The binder covered a stretch of a Micromonospora zinc ribbon domain-containing protein that ran from the end of one helix, through a loop, into a further helical segment. This surface mixed hydrophobic side chains with polar and charged ones. The binder was a 116-residue nanobody, with hypervariable loops CDR1, CDR2 and CDR3. Structures and effects on binding alike were a prediction model's estimates, and none was measured.

Target sequence: MLRTLLWCGPCDLPMHPNPSRGQRTYKCGQGCRRGALPAEAVEAVTWTAAERRATLAAIRPPYRKSVLEQLLARVVVNSEAPDDLRFIWRT

Starting nanobody: QVQLVESGGGLVQPGGRLRLSCAASGFVDDILVRQWYRQSPGTERELVAAIANLDGLTDYGDSVKGRFTISRDNAKTTVYLEMNSLKPEDTATYYCSAIAIGGEYWGRGTQVTVSS

Predicted complex (target, then binder):
Amino acid sequence: MLRTLLWCGPCDLPMHPNPSRGQRTYKCGQGCRRGALPAEAVEAVTWTAAERRATLAAIRPPYRKSVLEQLLARVVVNSEAPDDLRFIWRT
Amino acid sequence: QVQLVESGGGLVQPGGRLRLSCAASGFVDDILVRQWYRQSPGTERELVAAIANLDGLTDYGDSVKGRFTISRDNAKTTVYLEMNSLKPEDTATYYCSAIAIGGEYWGRGTQVTVSS
């Protein structure tokens, strides 16, 4: 869901999908202390933030990614906590 | 602050085809998703088709997949529903909707009747 949006704050680099032992994660390409973030948790936090920011009606899962890409320029990861995120909104 | 107007409904024979249009006006830049829903008397409203504003990603209800196509004009102000191989079960009021920043907007609906 966040493939083009998720950014490692400390490294200033994109984060990438990284399946690990049957779990979906996002990982910084530099192997920094952020490790592999649980994808479902980060995605849920991001979606909740978007719903509040834009006062969204219910949106079916298949188009949530497209909606996020219209609303957000970047989602910046600050730490290993999947809710420690900074959102950079498109206007 | 988004207005939606449907057109193109009518009476058609089984196996026929019909094209619905939904014109949007007002704050159209706030639109995130355009949708078609339908409802027959005594039933719940069901999703027919949807198109995401940014990338044109489409989704369809199972009962119409392969028969109906959602599309839009170049300006993205008008959304169409091409309905092919129509069946009596497709008889319903068809509503267009838009999910936008700040809420959801609905048109008044257009009747589609599929009967011999």
């Amino acid at each position: 869901m966040l493939r083009t949006l998720l950014w490692c704050g400390p490294c200033d680099l994109p984060m990438h999908p990284n399946p690990s032992r049957g779990q979906r994660t996002y990982k910084c390409g530099q192997g920094c202390r952020r490790g592999a973030l649980p994808a479902e948790a980060v995605e849920a936090v991001t979606w909740t933030a978007a719903e509040r920011r834009a006062t969204l009606a219910a949106i079916r899962p298949p188009y949530r990614k497209s909606v996020l890409e219209q609303l957000l320029a970047r989602v910046v990861v600050n730490s290993e906590a999947p809710d420690d995120l900074r959102f950079i909104w498109r206007t | 602050q988004v207005q939606l107007v449907e057109s193109g409904g009518g009476l058609v024979q089984p196996g026929g085809r019909l094209r619905l249009s939904c014109a949007a006006s007002g704050f159209v830049d706030d639109i995130l998703v355009r949708q078609w829903y339908r409802q027959s008397p005594g039933t719940e409203r069901e999703l027919v088709a949807a198109i995401a504003n940014l990338d044109g990603l489409t989704d369809y209800g199972d009962s119409v997949k392969g028969r109906f196509t959602i599309s839009r004009d170049n300006a993205k102000t008008t959304v169409y529903l091409e309905m092919n191989s129509l069946k009596p079960e497709d008889t319903a009021t068809y509503y267009c909707s838009a999910i936008a920043i700040g809420g959801e907007y609905w048109g008044r609906g257009t009747q589609v009747t599929v009967s011999s």

Residues were numbered sequentially along each chain, not by an antibody scheme. All mutations were in the binder, and each step was made on and compared with the baseline, the best design up to that point.

Step 1 combined Ala50→Ile and Ala52→Leu in CDR2. Ala50 had rested against target Tyr63, while Ala52 had grazed Tyr63 and Ser66. The pair was predicted to hurt binding severely. No reliable complex emerged, perhaps because one or both larger side chains crowded the tyrosine.

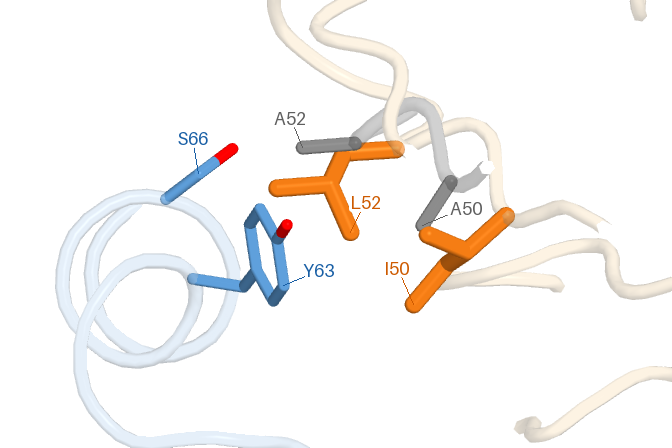
Ala50→Ile and Ala52→Leu near Tyr63 and Ser66, with old side chains gray, new ones orange and target residues blue. Only one of the repeated predictions is pictured each time, with dashes for its possible hydrogen bonds; a bond that most other predictions lack is treated as absent in the text.

Step 2 tested Ile31→Gln in CDR1, where the isoleucine had made a backbone hydrogen bond to target Gln70. The computed verdict was a loss. Glutamine kept that bond, so the contacts did not explain the decline.

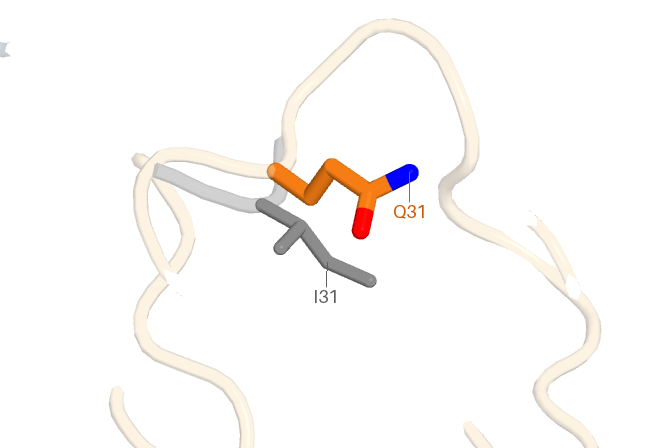
Ile31→Gln, with no target residue close enough to be drawn.

Step 3 made Leu32→Ser in CDR1. The leucine had lain against target Val67, Gln70 and Leu71. Given serine, the binder was expected to bind far worse. Its position on the target became uncertain, suggesting that a small polar residue could not replace the leucine's hydrophobic contact.

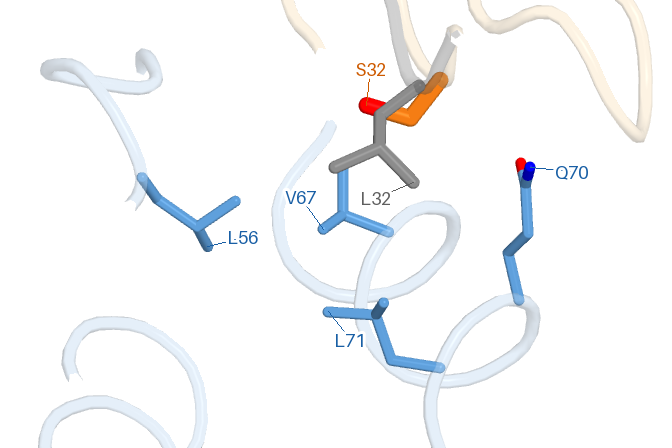
Leu32→Ser laid onto the earlier pose, with target Leu56, Val67, Gln70 and Leu71.

Step 4 joined Leu54→Gln and Leu57→Arg in CDR2 with Gly103→Asn in CDR3. Leu54 had leaned on target Glu69 and Gln70, Leu57 had brushed target Pro62 and Tyr63, and Gly103 had skimmed target Thr55. By the model's reckoning, the variant was a far weaker binder than the baseline. It yielded no trustworthy arrangement, and no single mutation could be blamed.

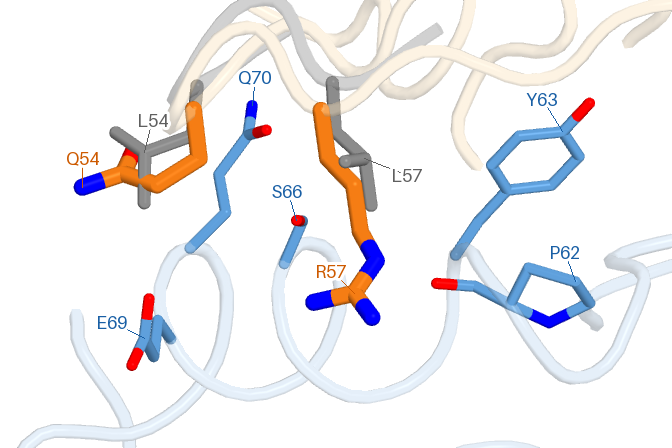
Leu54→Gln and Leu57→Arg, with target Pro62, Tyr63, Ser66, Glu69 and Gln70.

Step 5 introduced Asp29→Ser, Ala50→Trp and Gly102→Val, one in each CDR. Asp29 had lightly touched target Gln70, Ala50 had met target Tyr63, and Gly102 had shared a backbone hydrogen bond with target Ala54. Carrying these mutations, the binder was predicted to be much weaker and could not be placed reliably. Tryptophan's bulk beside Tyr63 was a plausible cause, though it was not tested alone.

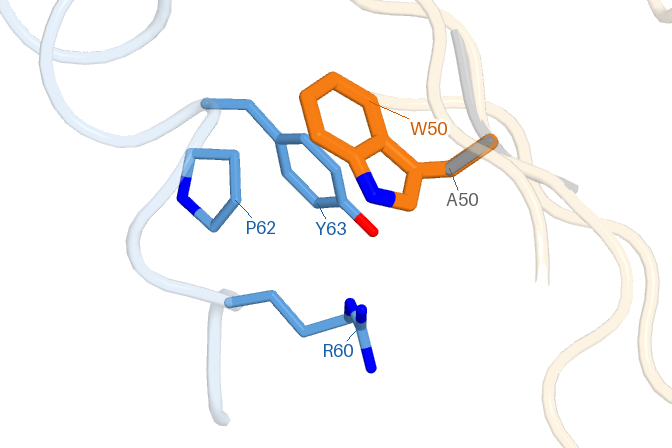
Ala50→Trp laid onto the earlier pose, with target Arg60, Pro62 and Tyr63.

Step 6 comprised Leu54→Glu, Asp59→Gly and Ala100→Thr. Leu54 had contacted target Glu69 and Gln70, and Asp59, also in CDR2, had formed a salt bridge with target Arg60 while lying against Tyr63. Ala100 in CDR3 had just reached target Leu56. The set hurt predicted binding badly, leaving no well-defined complex. Losing the salt bridge or bringing a negative charge near Glu69 could each have contributed.

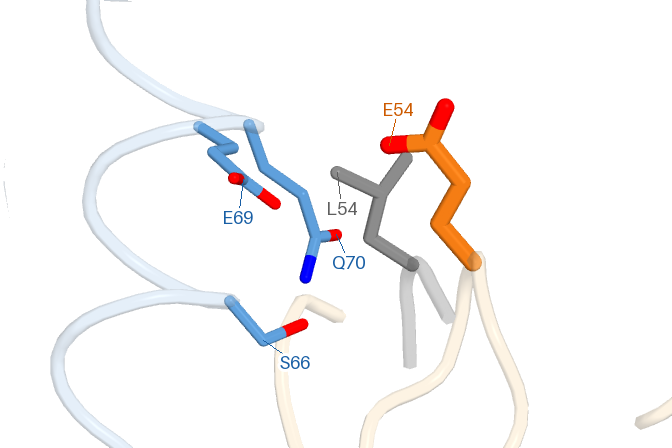
Leu54→Glu, with target Ser66, Glu69 and Gln70.

Step 7 combined Ala52→Ile, Asn53→Phe and Ala100→Gln. The alanines had made only glancing contacts, Ala52 with target Tyr63 and Ser66 and Ala100 with target Leu56, while Asn53 in CDR2 had hydrogen-bonded to target Gln70. The computed verdict was a heavy loss, with no dependable pose. Phenylalanine's side chain could not reproduce that bond, and the added bulk may also have interfered.

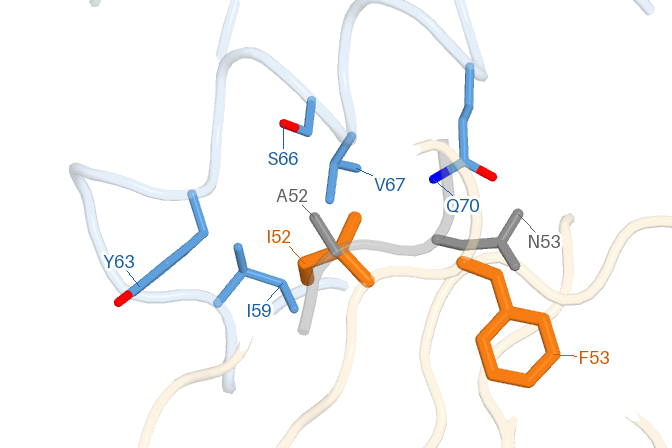
Ala52→Ile and Asn53→Phe, with target Ile59, Tyr63, Ser66, Val67 and Gln70.

Step 8 tested Gly102→Arg alone, at the glycine whose backbone had bonded to that of target Ala54. With arginine, the binder was expected to bind about as well as the baseline, which was retained. The bond disappeared, and Arg102 only brushed target Thr55. New contacts may have compensated: binder Val33 met target Ile59, Ala50 gained a backbone hydrogen bond to target Tyr63, and Ala52 settled against the same tyrosine.

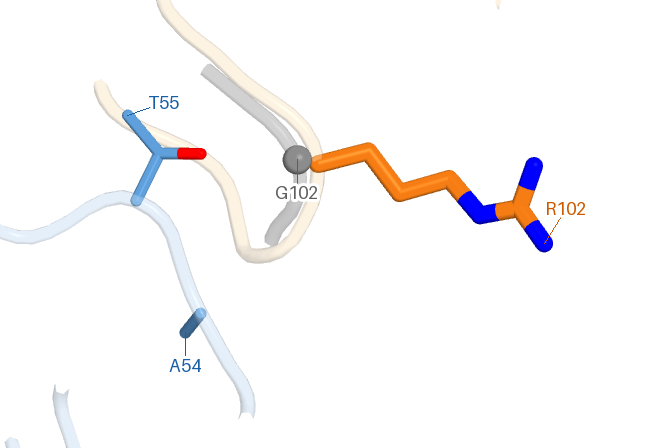
Gly102→Arg, with target Ala54 and Thr55.

Step 9 paired Ile31→Gln with Asn53→Tyr. Both original residues had hydrogen-bonded to target Gln70, Ile31 through the backbone. The model reckoned this variant far weaker than the baseline and found no convincing placement for it. Ile31→Gln alone had been less damaging, which suggested that tyrosine at position 53 added to the harm.

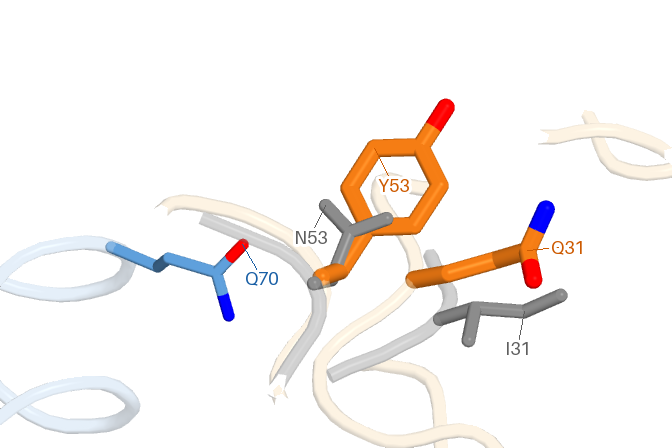
Ile31→Gln and Asn53→Tyr, with target Gln70.

Step 10 made Ala50→Met and Ile99→Ser. Ala50 had adjoined target Tyr63, and Ile99 in CDR3 had rested on target Ile59. Carrying both, the binder was probably much weaker, as the modelled complex lost definition. Crowding at the tyrosine and loss of hydrophobic contact with Ile59 were both possible reasons.

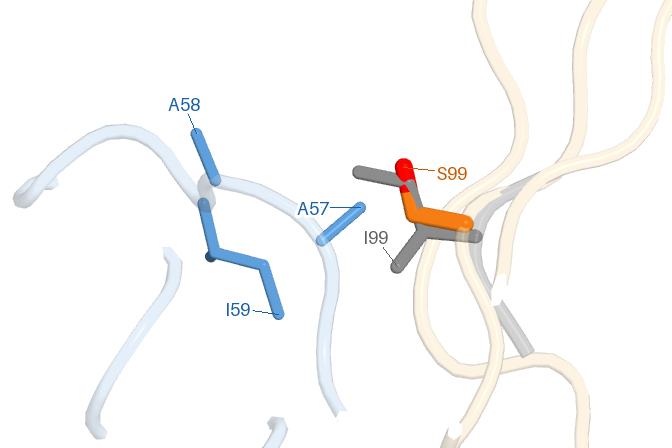
Ile99→Ser laid onto the earlier pose, with target Ala57, Ala58 and Ile59.

Step 11 altered CDR2 with Ala52→Pro, Leu54→Phe and Asp55→Asn. Ala52 had grazed target Tyr63 and Ser66, and Leu54 had lain on target Glu69 and Gln70. Asp55 had hydrogen-bonded to Ser66 while sitting near the like-charged Glu69. The combination was predicted to hurt binding greatly, and no credible pose remained. Any relief of charge repulsion was apparently outweighed, possibly by proline distorting the loop.

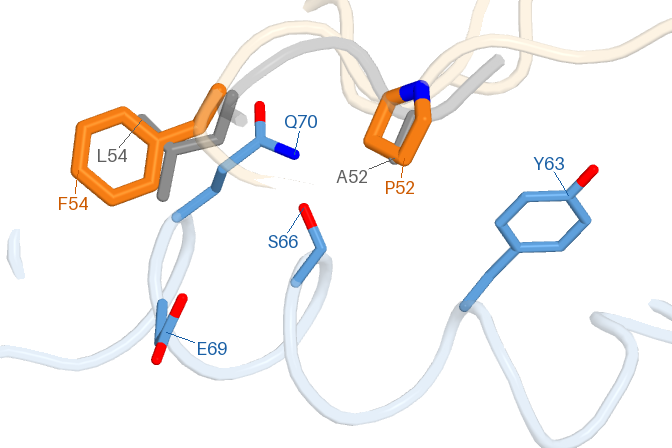
Ala52→Pro and Leu54→Phe, with target Tyr63, Ser66, Glu69 and Gln70.

Step 12 tested Ile51→Arg, at a CDR2 position without persistent target contact. The computed verdict was a gain, and the variant became the baseline. Arg51 itself only skimmed target Tyr63, but Ala52 now pressed against that ring and Gly103 formed a backbone hydrogen bond with target Thr55. The benefit therefore seemed indirect, perhaps arising from a shift in how the loops sat.

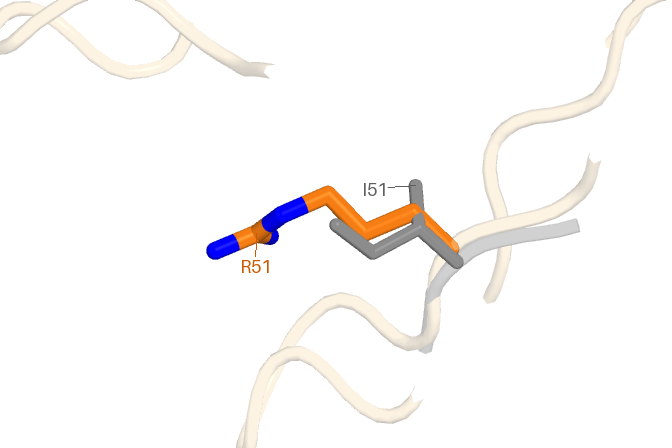
Ile51→Arg, with no target residue close enough to be drawn.

Step 13 made Leu32→Gln, replacing the side chain that lay against target Val67, Gln70 and Leu71. Given glutamine, the binder was expected to bind far worse, and it could not be docked with confidence. Glutamine was much closer to leucine in size than serine had been, so polarity was the likely shared problem.

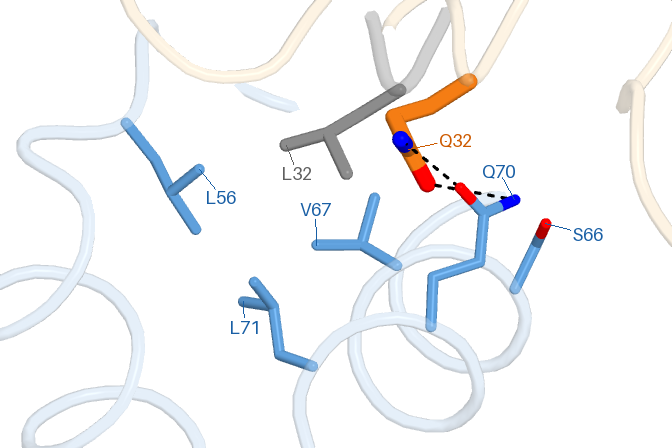
Leu32→Gln, with target Leu56, Ser66, Val67, Gln70 and Leu71.

Step 14 paired Leu54→His with Leu57→Pro. Leu54 had contacted target Glu69 and Gln70, and Leu57 by now rested on target Tyr63. By the model's reckoning, the variant was a stronger binder, and both mutations were carried forward. His54 lay against Gln70 and hydrogen-bonded to it, while Pro57 stayed on Tyr63. Binder Val33 also reached Tyr63, Asp59 gained a hydrogen bond to it, and Asp55 bonded to target Ser66 through the backbone. Ile31 lost its bond to Gln70, Leu32 left target Leu71, and Ala52 eased off Tyr63. Histidine's polar ring may have suited Gln70 and proline may have stiffened CDR2, but their contributions were not separated.

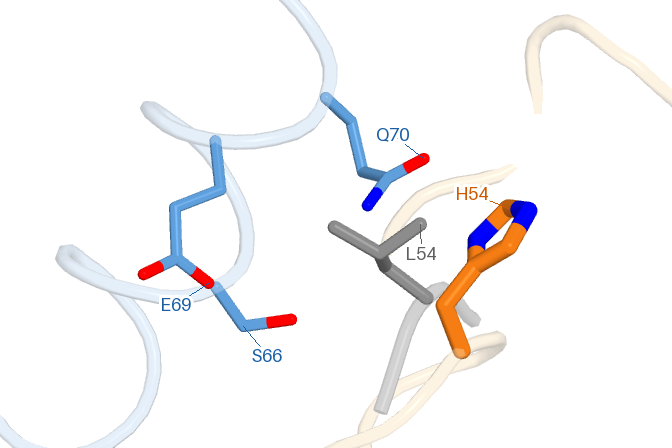
Leu54→His, with target Ser66, Glu69 and Gln70.

Step 15 combined Leu32→Phe, Asp55→Glu and Gly102→Thr. Leu32 had been touching target Val67 and Gln70, while Asp55 and Gly102 had made backbone hydrogen bonds to target Ser66 and Ala54, respectively. Carrying all three, the binder was predicted to be stronger and became the baseline. Phe32 spread across target Ala54, Leu56, Ile59, Val67, Gln70 and Leu71, whereas Glu55 merely brushed Ser66 and Thr102 grazed target Thr55. Binder Asp29 and Ile31 made backbone hydrogen bonds to Gln70, and Ala52 returned to target Tyr63. Ile101 lost contact with Leu71, and Gly103 lost its bond to Thr55. Fuller coverage of the hydrophobic patch by the aromatic ring was a plausible explanation, although no variant isolated it.

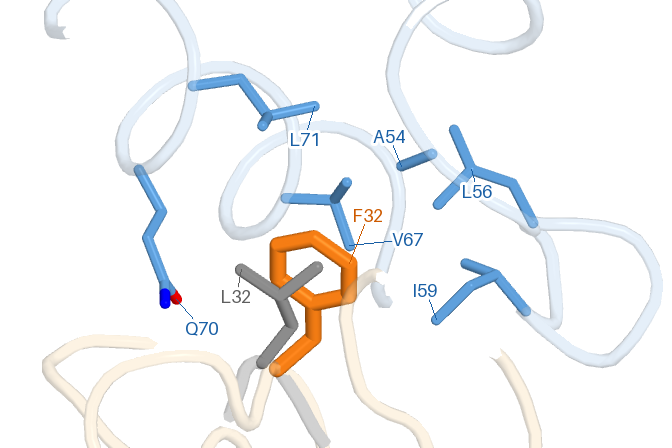
Leu32→Phe, with target Ala54, Leu56, Ile59, Val67, Gln70 and Leu71.

Step 16 introduced Phe32→Arg, Arg51→Leu and Ile101→Thr. Phe32 had covered that patch, and Arg51 had skimmed target Tyr63. Ile101 in CDR3 had rested on target Ala54 and shared a backbone hydrogen bond with target Thr55. The mutations hurt predicted binding severely, and no reliable complex was obtained. A charge in the hydrophobic patch was a likely contributor, in keeping with the other polar replacements at position 32.

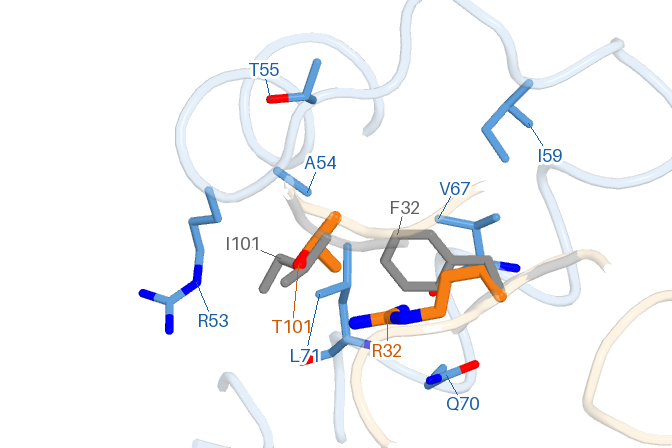
Phe32→Arg and Ile101→Thr laid onto the earlier pose, with target Arg53, Ala54, Thr55, Ile59, Val67, Gln70 and Leu71.

Step 17 tested Arg51→Pro, where arginine had made only slight contact with target Tyr63. The computed verdict was a large loss, with the binder's placement unresolved. So marginal a contact could hardly account for this, and proline may instead have disrupted the backbone supporting CDR2.

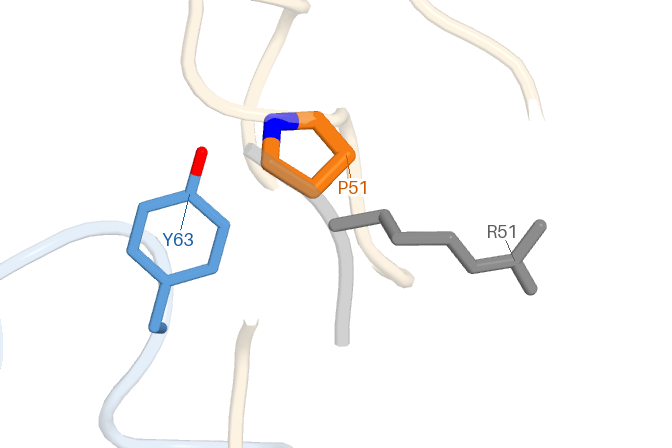
Arg51→Pro, with target Tyr63.

The best design overall was that of step 15, carrying Leu32→Phe, Ile51→Arg, Leu54→His, Asp55→Glu, Leu57→Pro and Gly102→Thr. Its interface was modelled confidently, and it was predicted to bind far better than the starting nanobody.

Final sequence: QVQLVESGGGLVQPGGRLRLSCAASGFVDDIFVRQWYRQSPGTERELVAARANHEGPTDYGDSVKGRFTISRDNAKTTVYLEMNSLKPEDTATYYCSAIAITGEYWGRGTQVTVSS

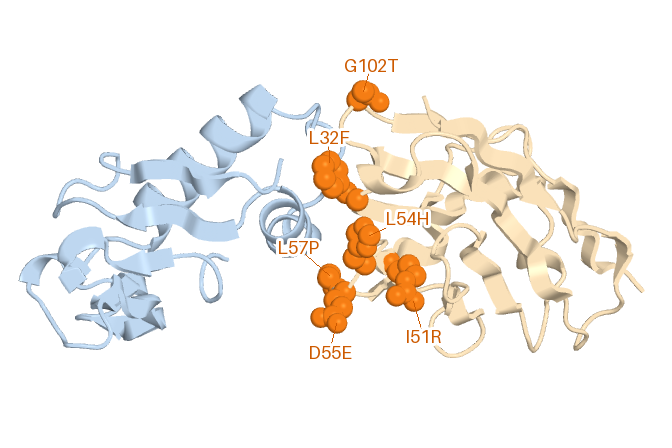
The final complex, with the target pale blue, the binder pale orange and side chains differing from the start as orange spheres.

The predictions favored a large hydrophobic side chain at binder position 32, with phenylalanine spanning the patch around target Leu56, Ile59, Val67 and Leu71. Nonpolar Ile99 and Ile101 covered the adjoining target loop at Ala54, Ala58 and Ile59. Target Tyr63 was best surrounded by compact binder residues: Val33, Ala50, Ala52 and Pro57. Binder Asp59 bonded to that tyrosine and supplied the negative charge for target Arg60. Target Gln70 took hydrogen bonds from His54 and through backbone contacts with Asp29 and Ile31. Arginine was favored at position 51, apparently indirectly, while position 102 tolerated larger polar residues.

The predictions argued against polar or charged residues at 32, glutamine at 31 and proline at 51. Larger residues at 50 or 52, aromatic ones at 53, and removal of Asp59, Ile99 or Ile101 also appeared best avoided, though each was tested only in combination.